Designing an antibody Fv against a Sulfobacillus DUF86 protein

The target was a DUF86 domain-containing protein from Sulfobacillus, possibly a single domain of it: MMARPRAYLEQILQSLDRIASYAADGSRAFFESPLLQDGIVHNLELIGASVKELPADLLAGYPDIPWSSIARMRDRLAHHYLGLDLELVWEVVGHDLPPLKDAVVAMLRTMGQVPE

The starting design was an antibody Fv: VH: EVKLHQSGAELVNPGASVKISCKAPGYTFTSYYMEWVKQRPGHGLEWIGEIYPGDGDTNYNEKFKDKATFTADTSSNTAYMQLSSLTSDDSAVYYCAKDDFDYWGQGTTVTVSS VL: DIELTQSPSSMYASLGERVTITCKASQDISYYLNWFQQKPGKSPKTLIYHASHLEDGVPSRFSGSGSGQDYSLIISSLEFEDMGIYYCLQEKTLPPTFGGGTKLELK

Modelled complex:
Amino acid sequence: MMARPRAYLEQILQSLDRIASYAADGSRAFFESPLLQDGIVHNLELIGASVKELPADLLAGYPDIPWSSIARMRDRLAHHYLGLDLELVWEVVGHDLPPLKDAVVAMLRTMGQVPE
Amino acid sequence: EVKLHQSGAELVNPGASVKISCKAPGYTFTSYYMEWVKQRPGHGLEWIGEIYPGDGDTNYNEKFKDKATFTADTSSNTAYMQLSSLTSDDSAVYYCAKDDFDYWGQGTTVTVSS
Amino acid sequence: DIELTQSPSSMYASLGERVTITCKASQDISYYLNWFQQKPGKSPKTLIYHASHLEDGVPSRFSGSGSGQDYSLIISSLEFEDMGIYYCLQEKTLPPTFGGGTKLELK
């Protein structure tokens, strides 16, 4: 039953697009705006939750993506009870998310959702 | 205060089993992986595996999948690792750690008699 | 599995000296590298996470750097309390793997 993985992939793509929108004005805006921070962190948590639900066979086709680290995103972002590591959040947005988006789009295309 | 407290040292015979506990108060036990790590002199640190107490999901290092079994008791915030069919190679200090290794238990020394 | 090679395996250094410990991965680990300190009879303690982020309560003389396959832990001015064994750990890919350790001793 492949309908469940497709739904999770679509949720991931939607969250990625929201993060890109929230990050559009750069790092200074992000560090100065609790609203942008909360919006980005919330969507990163949603991505992690959705990745955790994806089948291992699907993930195995994209070994360069750090799936384990993405799946436990909530832990990594709330590095602790002392608050969020906002520098880590910004690094993840810039470094890890573009390749993840490429992988998700490719997965959806394979499932016939995004024509070439 | 996050404070991982492990059960005491074990002296056991070859072929026996041992069960190590890791009590984990001070955070939401069901929301984070618990990691298990082995340390022997001359062999450094080795990841054994992990359990997510919220749903019981486990990941084992292939090297240890026939050696270690993880469980968790969410009513007591306690994780467990059982080591089976013990040999002298299993003599080591064993640690539990919170999922990104930010908090470690004090270690449990297991000695398998020769 | 991703192999981490630490250098040196042991060293002596003097108080106030700048110390550099390296960790080389067998493939790209994309900043998913942590550094730990372990003192005799104690459990490991996190110093650095995600290659360069200082753990709360760790003195600012510790820093981390690197990218790709090559990472370094730097102690800008060695202090008496910094003796111990230092380990790197990668968390990009299961299984997480540790370096062999670097024993740091005072002259």

Numbering is sequential along each chain and follows no antibody scheme. All structures and binding effects here were inferred by computation, and none was observed experimentally.

The starting Fv sat on a largely helical surface. Heavy-chain E35 and E50 formed salt bridges with target R72, as light-chain E91 did with target R76. Light-chain Y32 lay against target P66, S69, R76 and D96, while light-chain H53 reached target D85, E87, L88 and E91. Both chains hydrogen-bonded to H79 in a target loop.

Trial 1. Light-chain S30E/H53R scored far below the starting design. In CDR-L2, H53 had hydrogen-bonded to target D85 and E91, whereas S30 in CDR-L1 only grazed target H95. Arginine might seem suited to that acidic patch, but the mutant could not be placed reliably. The longer side chain may have fitted poorly, although the two mutations were not separated. Neither was kept.

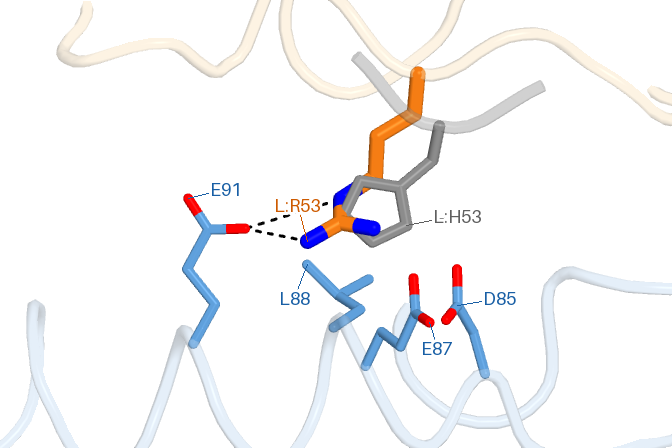
Light-chain H53R beside target D85, E87, L88 and E91, with the old side chain gray, the new one orange and target residues blue. These views use one predicted model apiece and draw its polar contacts as dashes; the text counts only contacts that most of the models share.

Trial 2. With heavy-chain Y52F, predicted affinity decreased, and the mutation was dropped. This CDR-H2 tyrosine had only brushed target K52, and the phenylalanine version gave no dependable binding arrangement. The hydroxyl presumably mattered, but so faint a contact did not explain how.

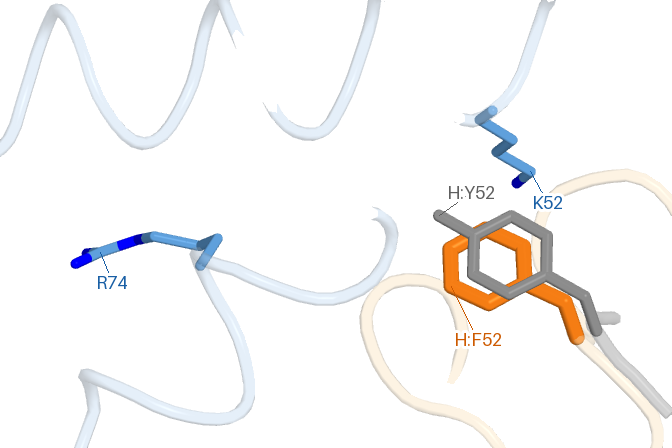
Heavy-chain Y52F with target K52 and R74.

Trial 3. Heavy-chain N59T/D99E reduced predicted binding and was set aside. N59 in CDR-H2 had scarcely reached target R72, and D99 in CDR-H3 lay against the like-charged target D75. Glutamate lengthened the side chain while keeping that charge, but without a trustworthy model of the complex, the cause stayed unclear.

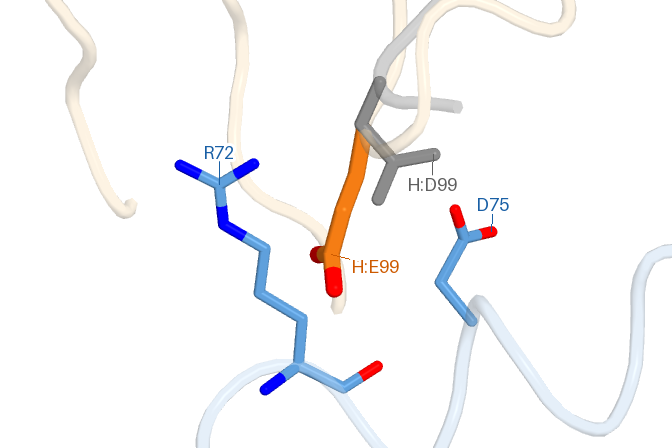
Heavy-chain D99E with target R72 and D75.

Trial 4. Heavy-chain P53L/light-chain E91D scored above the starting design and became the best design so far. Heavy-chain position 53, in CDR-H2, had no consistent target contact either way. In CDR-L3, the shorter aspartate preserved the salt bridge to target R76 and the backbone hydrogen bond to target S69. Heavy-chain Y32 lost its packing against target D75. These contacts did not account for the gain, and neither mutation could be credited alone.

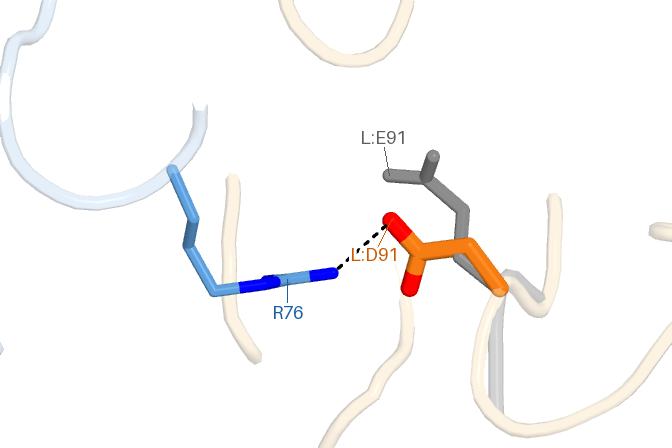
Light-chain E91D with target R76.

Trial 5. Heavy-chain D102F increased predicted affinity and was carried forward. The CDR-H3 aspartate had both hydrogen-bonded to target H79 and rested against it; phenylalanine kept only the packing. An aromatic face may suit the histidine ring while avoiding the cost of stripping water from a carboxylate. Elsewhere, heavy-chain Y33 and D99 gained packing against target K52 and H79 respectively, so a wider adjustment may have contributed.

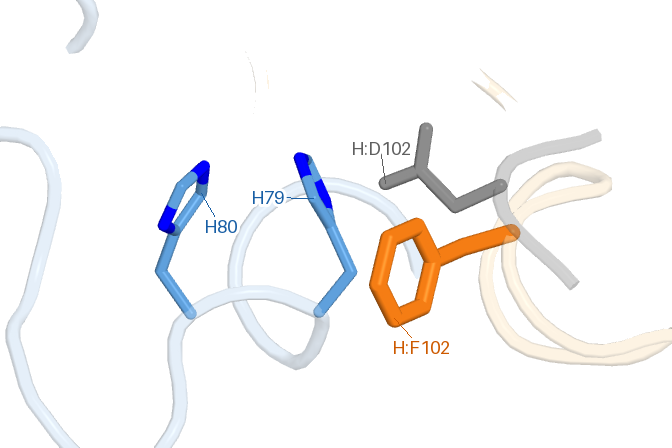
Heavy-chain D102F with target H79 and H80.

Trial 6. Light-chain L94F scored below the best design so far, so leucine stayed. It had nestled against target S68 from CDR-L3, whereas phenylalanine made only glancing contact. The rigid ring apparently fitted this spot less well than the branched side chain.

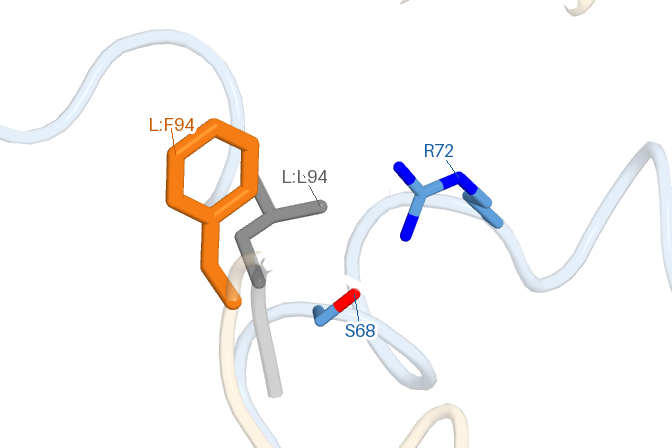
Light-chain L94F with target S68 and R72.

Trial 7. For heavy-chain Y52K, predicted binding was sharply reduced. The tyrosine, which by now packed against target K52, gave way to a positive charge beside that lysine. The new residue formed a salt bridge with target D75, but heavy-chain Y33 lost its packing on target K52 and its backbone hydrogen bond to target D75. Repulsion and the missing phenolic ring probably outweighed the new bridge, and tyrosine was retained.

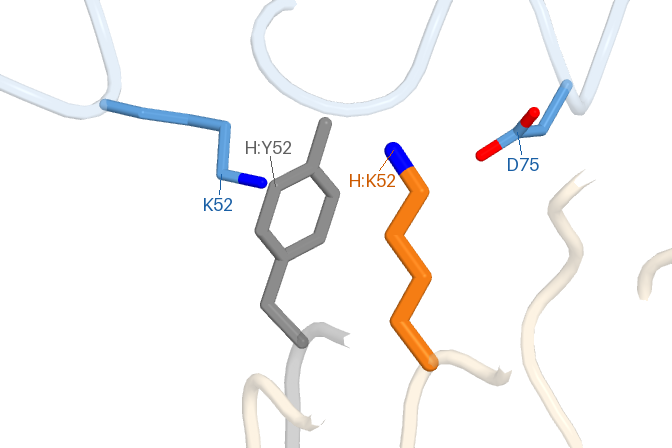
Heavy-chain Y52K with target K52 and D75.

Trial 8. Light-chain Y32V/D56Q scored far below the best design so far and was discarded. The CDR-L1 tyrosine had spanned target P66, S69, R76 and D96 and hydrogen-bonded to the last, while D56 in CDR-L2 only skimmed target H80. No convincing bound structure emerged. Valine offers neither the reach nor the hydroxyl of tyrosine, making it the likelier cause, though it was not tested alone.

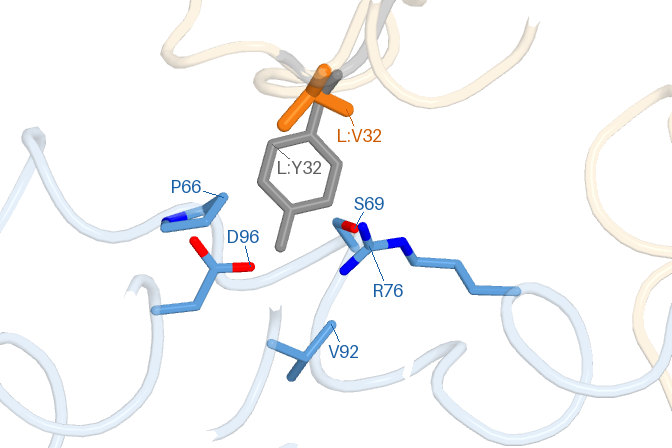
Light-chain Y32V with target P66, S69, R76 and D96.

Trial 9. Light-chain D91G left predicted binding essentially unchanged, and aspartate remained. Glycine gave up the salt bridge to target R76 but kept the hydrogen bond to target S69, which needs only backbone. The bridge evidently added little net benefit, perhaps because pairing charges also means partly dehydrating them.

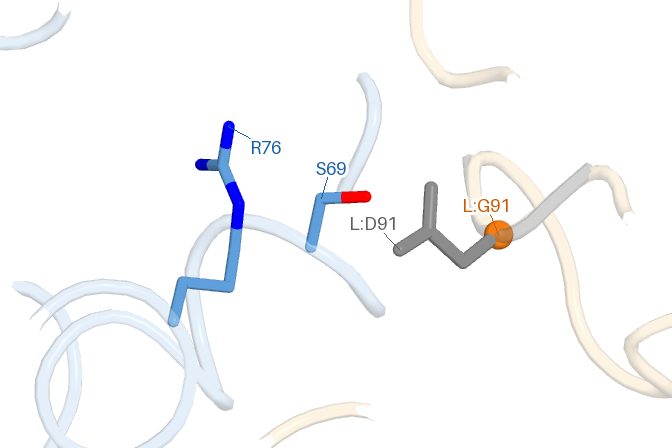
Light-chain D91G with target S69 and R76.

Trial 10. Predicted affinity decreased with heavy-chain N59D/F102I, which was not adopted. Position 59 lost its faint touch on target R72, and isoleucine still packed against target H79. Heavy-chain Y103 and light-chain D56 gained hydrogen bonds to the same target loop, while heavy-chain Y33 left target K52. A preference for an aromatic residue at 102 would fit trial 5, but N59D could also have been responsible.

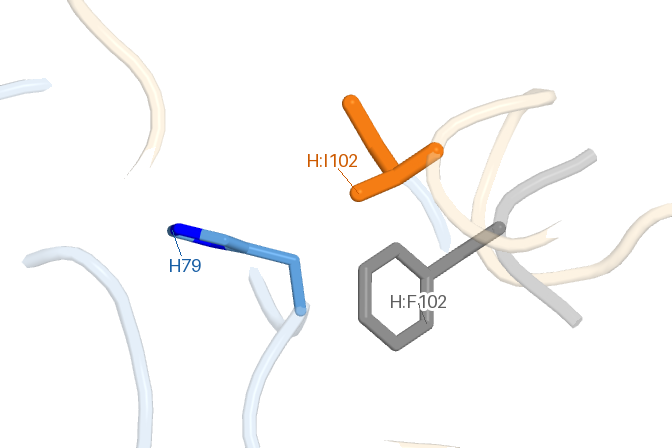
Heavy-chain F102I with target H79.

Trial 11. Light-chain Y32F caused a large decrease in predicted affinity and was rejected. The ring still lay against target P66, S69 and R76, but both the hydrogen bond and the packing with target D96 vanished. Since only the hydroxyl had been removed, its bond to that carboxylate appeared crucial, consistent with trial 8.

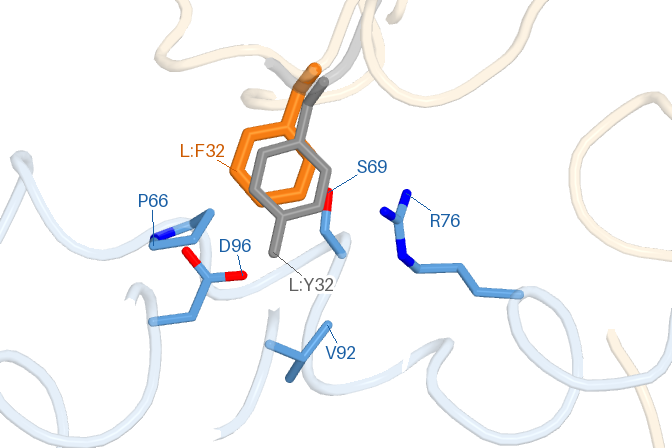
Light-chain Y32F with target P66, S69, R76 and D96.

Trial 12. Heavy-chain D57N scored below the best design so far, so the CDR-H2 aspartate stayed. Its salt bridge with target K52 dwindled to a marginal contact. Asparagine is almost the same size but neutral, which suggested that the charge itself was useful here.

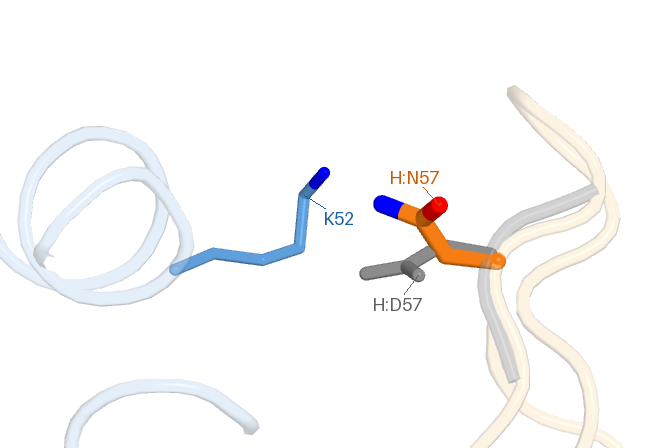
Heavy-chain D57N with target K52.

Trial 13. Heavy-chain S31D/light-chain P96M improved predicted binding, and both mutations were carried forward. In CDR-H1, serine had hardly reached target R74, whereas aspartate formed a salt bridge with it. In CDR-L3, proline had lacked a stable contact, whereas the long, flexible methionine lay against target R72. Heavy-chain Y32 also settled against target R74, D75 and A78. Charge pairing and added packing could both have helped, in unknown shares.

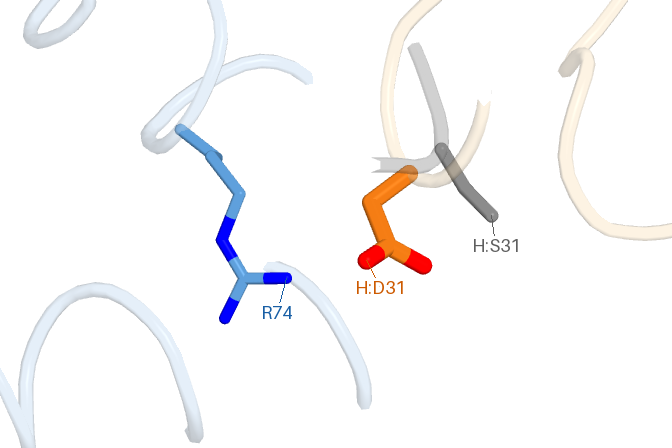
Heavy-chain S31D with target R74.

Trial 14. With heavy-chain Y33D/Y52W, predicted affinity decreased steeply, and both tyrosines were kept. In CDR-H1, Y33 had packed against target R72 and D75. Aspartate retained the backbone hydrogen bond to D75 and bridged to R72, but put a negative charge beside D75. Tryptophan packed against target R74, where Y52 had lain against target K52. Repulsion, lost packing or both may have outweighed the new contacts.

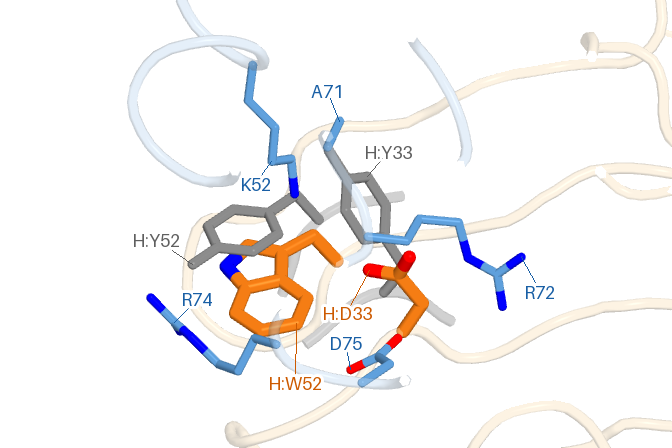
Heavy-chain Y33D/Y52W with target K52, R72, R74 and D75.

Trial 15. Heavy-chain D99A scored about level with the best design so far and was not taken up. Alanine removed the like charge near target D75, but the backbone hydrogen bond to target H79 also disappeared, leaving only slight contacts. Heavy-chain D100 gained a hydrogen bond to that histidine, so gains and losses may have cancelled.

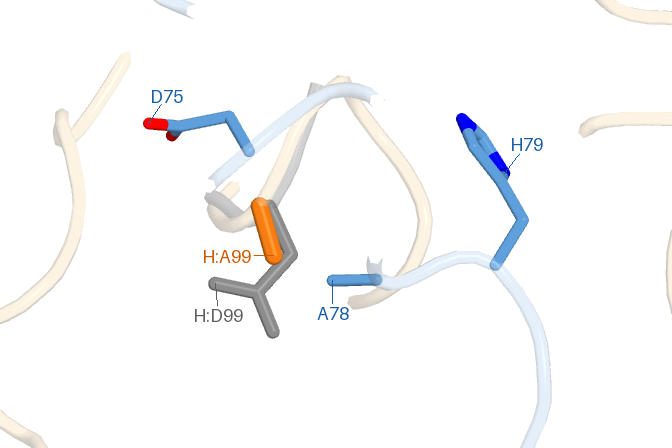
Heavy-chain D99A with target D75, A78 and H79.

Trial 16. Predicted binding was greatly reduced by heavy-chain F102D/light-chain H53K, and neither mutation was kept. The phenylalanine had packed against target H79 and Y81, and the histidine had hydrogen-bonded to target D85 and E91. The mutant yielded no reliable complex. Undoing trial 5 probably cost something, and lysine, like arginine in trial 1, may have been a poor substitute for the compact histidine ring.

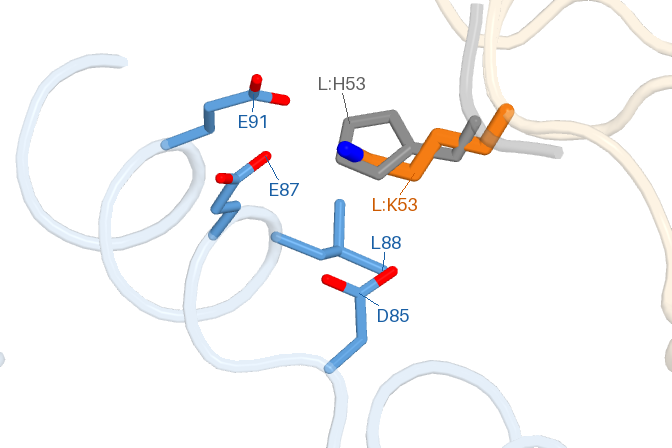
Light-chain H53K with target D85, E87, L88 and E91.

The best design overall came from trial 13 and carried heavy-chain S31D/P53L/D102F and light-chain E91D/P96M. It scored far above the start, with moderate confidence in its modelled interface.

Final design: VH: EVKLHQSGAELVNPGASVKISCKAPGYTFTDYYMEWVKQRPGHGLEWIGEIYLGDGDTNYNEKFKDKATFTADTSSNTAYMQLSSLTSDDSAVYYCAKDDFFYWGQGTTVTVSS VL: DIELTQSPSSMYASLGERVTITCKASQDISYYLNWFQQKPGKSPKTLIYHASHLEDGVPSRFSGSGSGQDYSLIISSLEFEDMGIYYCLQDKTLPMTFGGGTKLELK

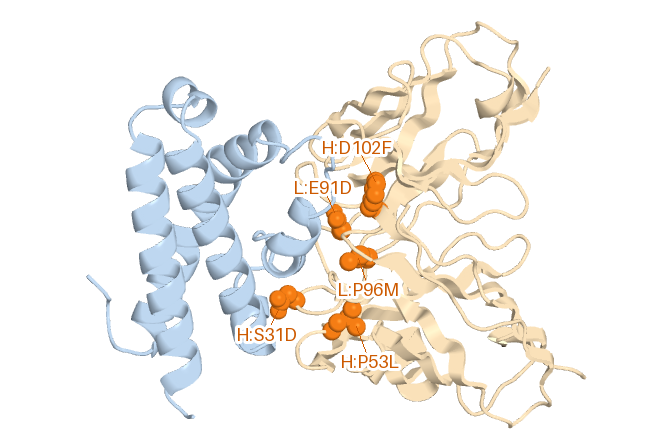
The whole final complex, with the target pale blue, the binder pale orange and side chains that differ from the start as orange spheres.

For this target, the predictions favored tyrosine at light-chain 32, with its hydroxyl on target D96, and tyrosine at heavy-chain 52 beside an acidic residue at heavy-chain 57, both facing target K52. They also favored phenylalanine at heavy-chain 102 against target H79 and Y81, and leucine at light-chain 94 against target S68. Evidence from paired mutations further supported aspartate at heavy-chain 31 for target R74, methionine at light-chain 96 and tyrosine at heavy-chain 33 for target R72, and histidine at light-chain 53 for the acidic patch. Light-chain 91 and heavy-chain 99 tolerated small, neutral residues. The predictions argued against removing the hydroxyls of light-chain Y32 or heavy-chain Y52, placing a positive charge beside target K52, or trading a well-packed ring for a salt bridge.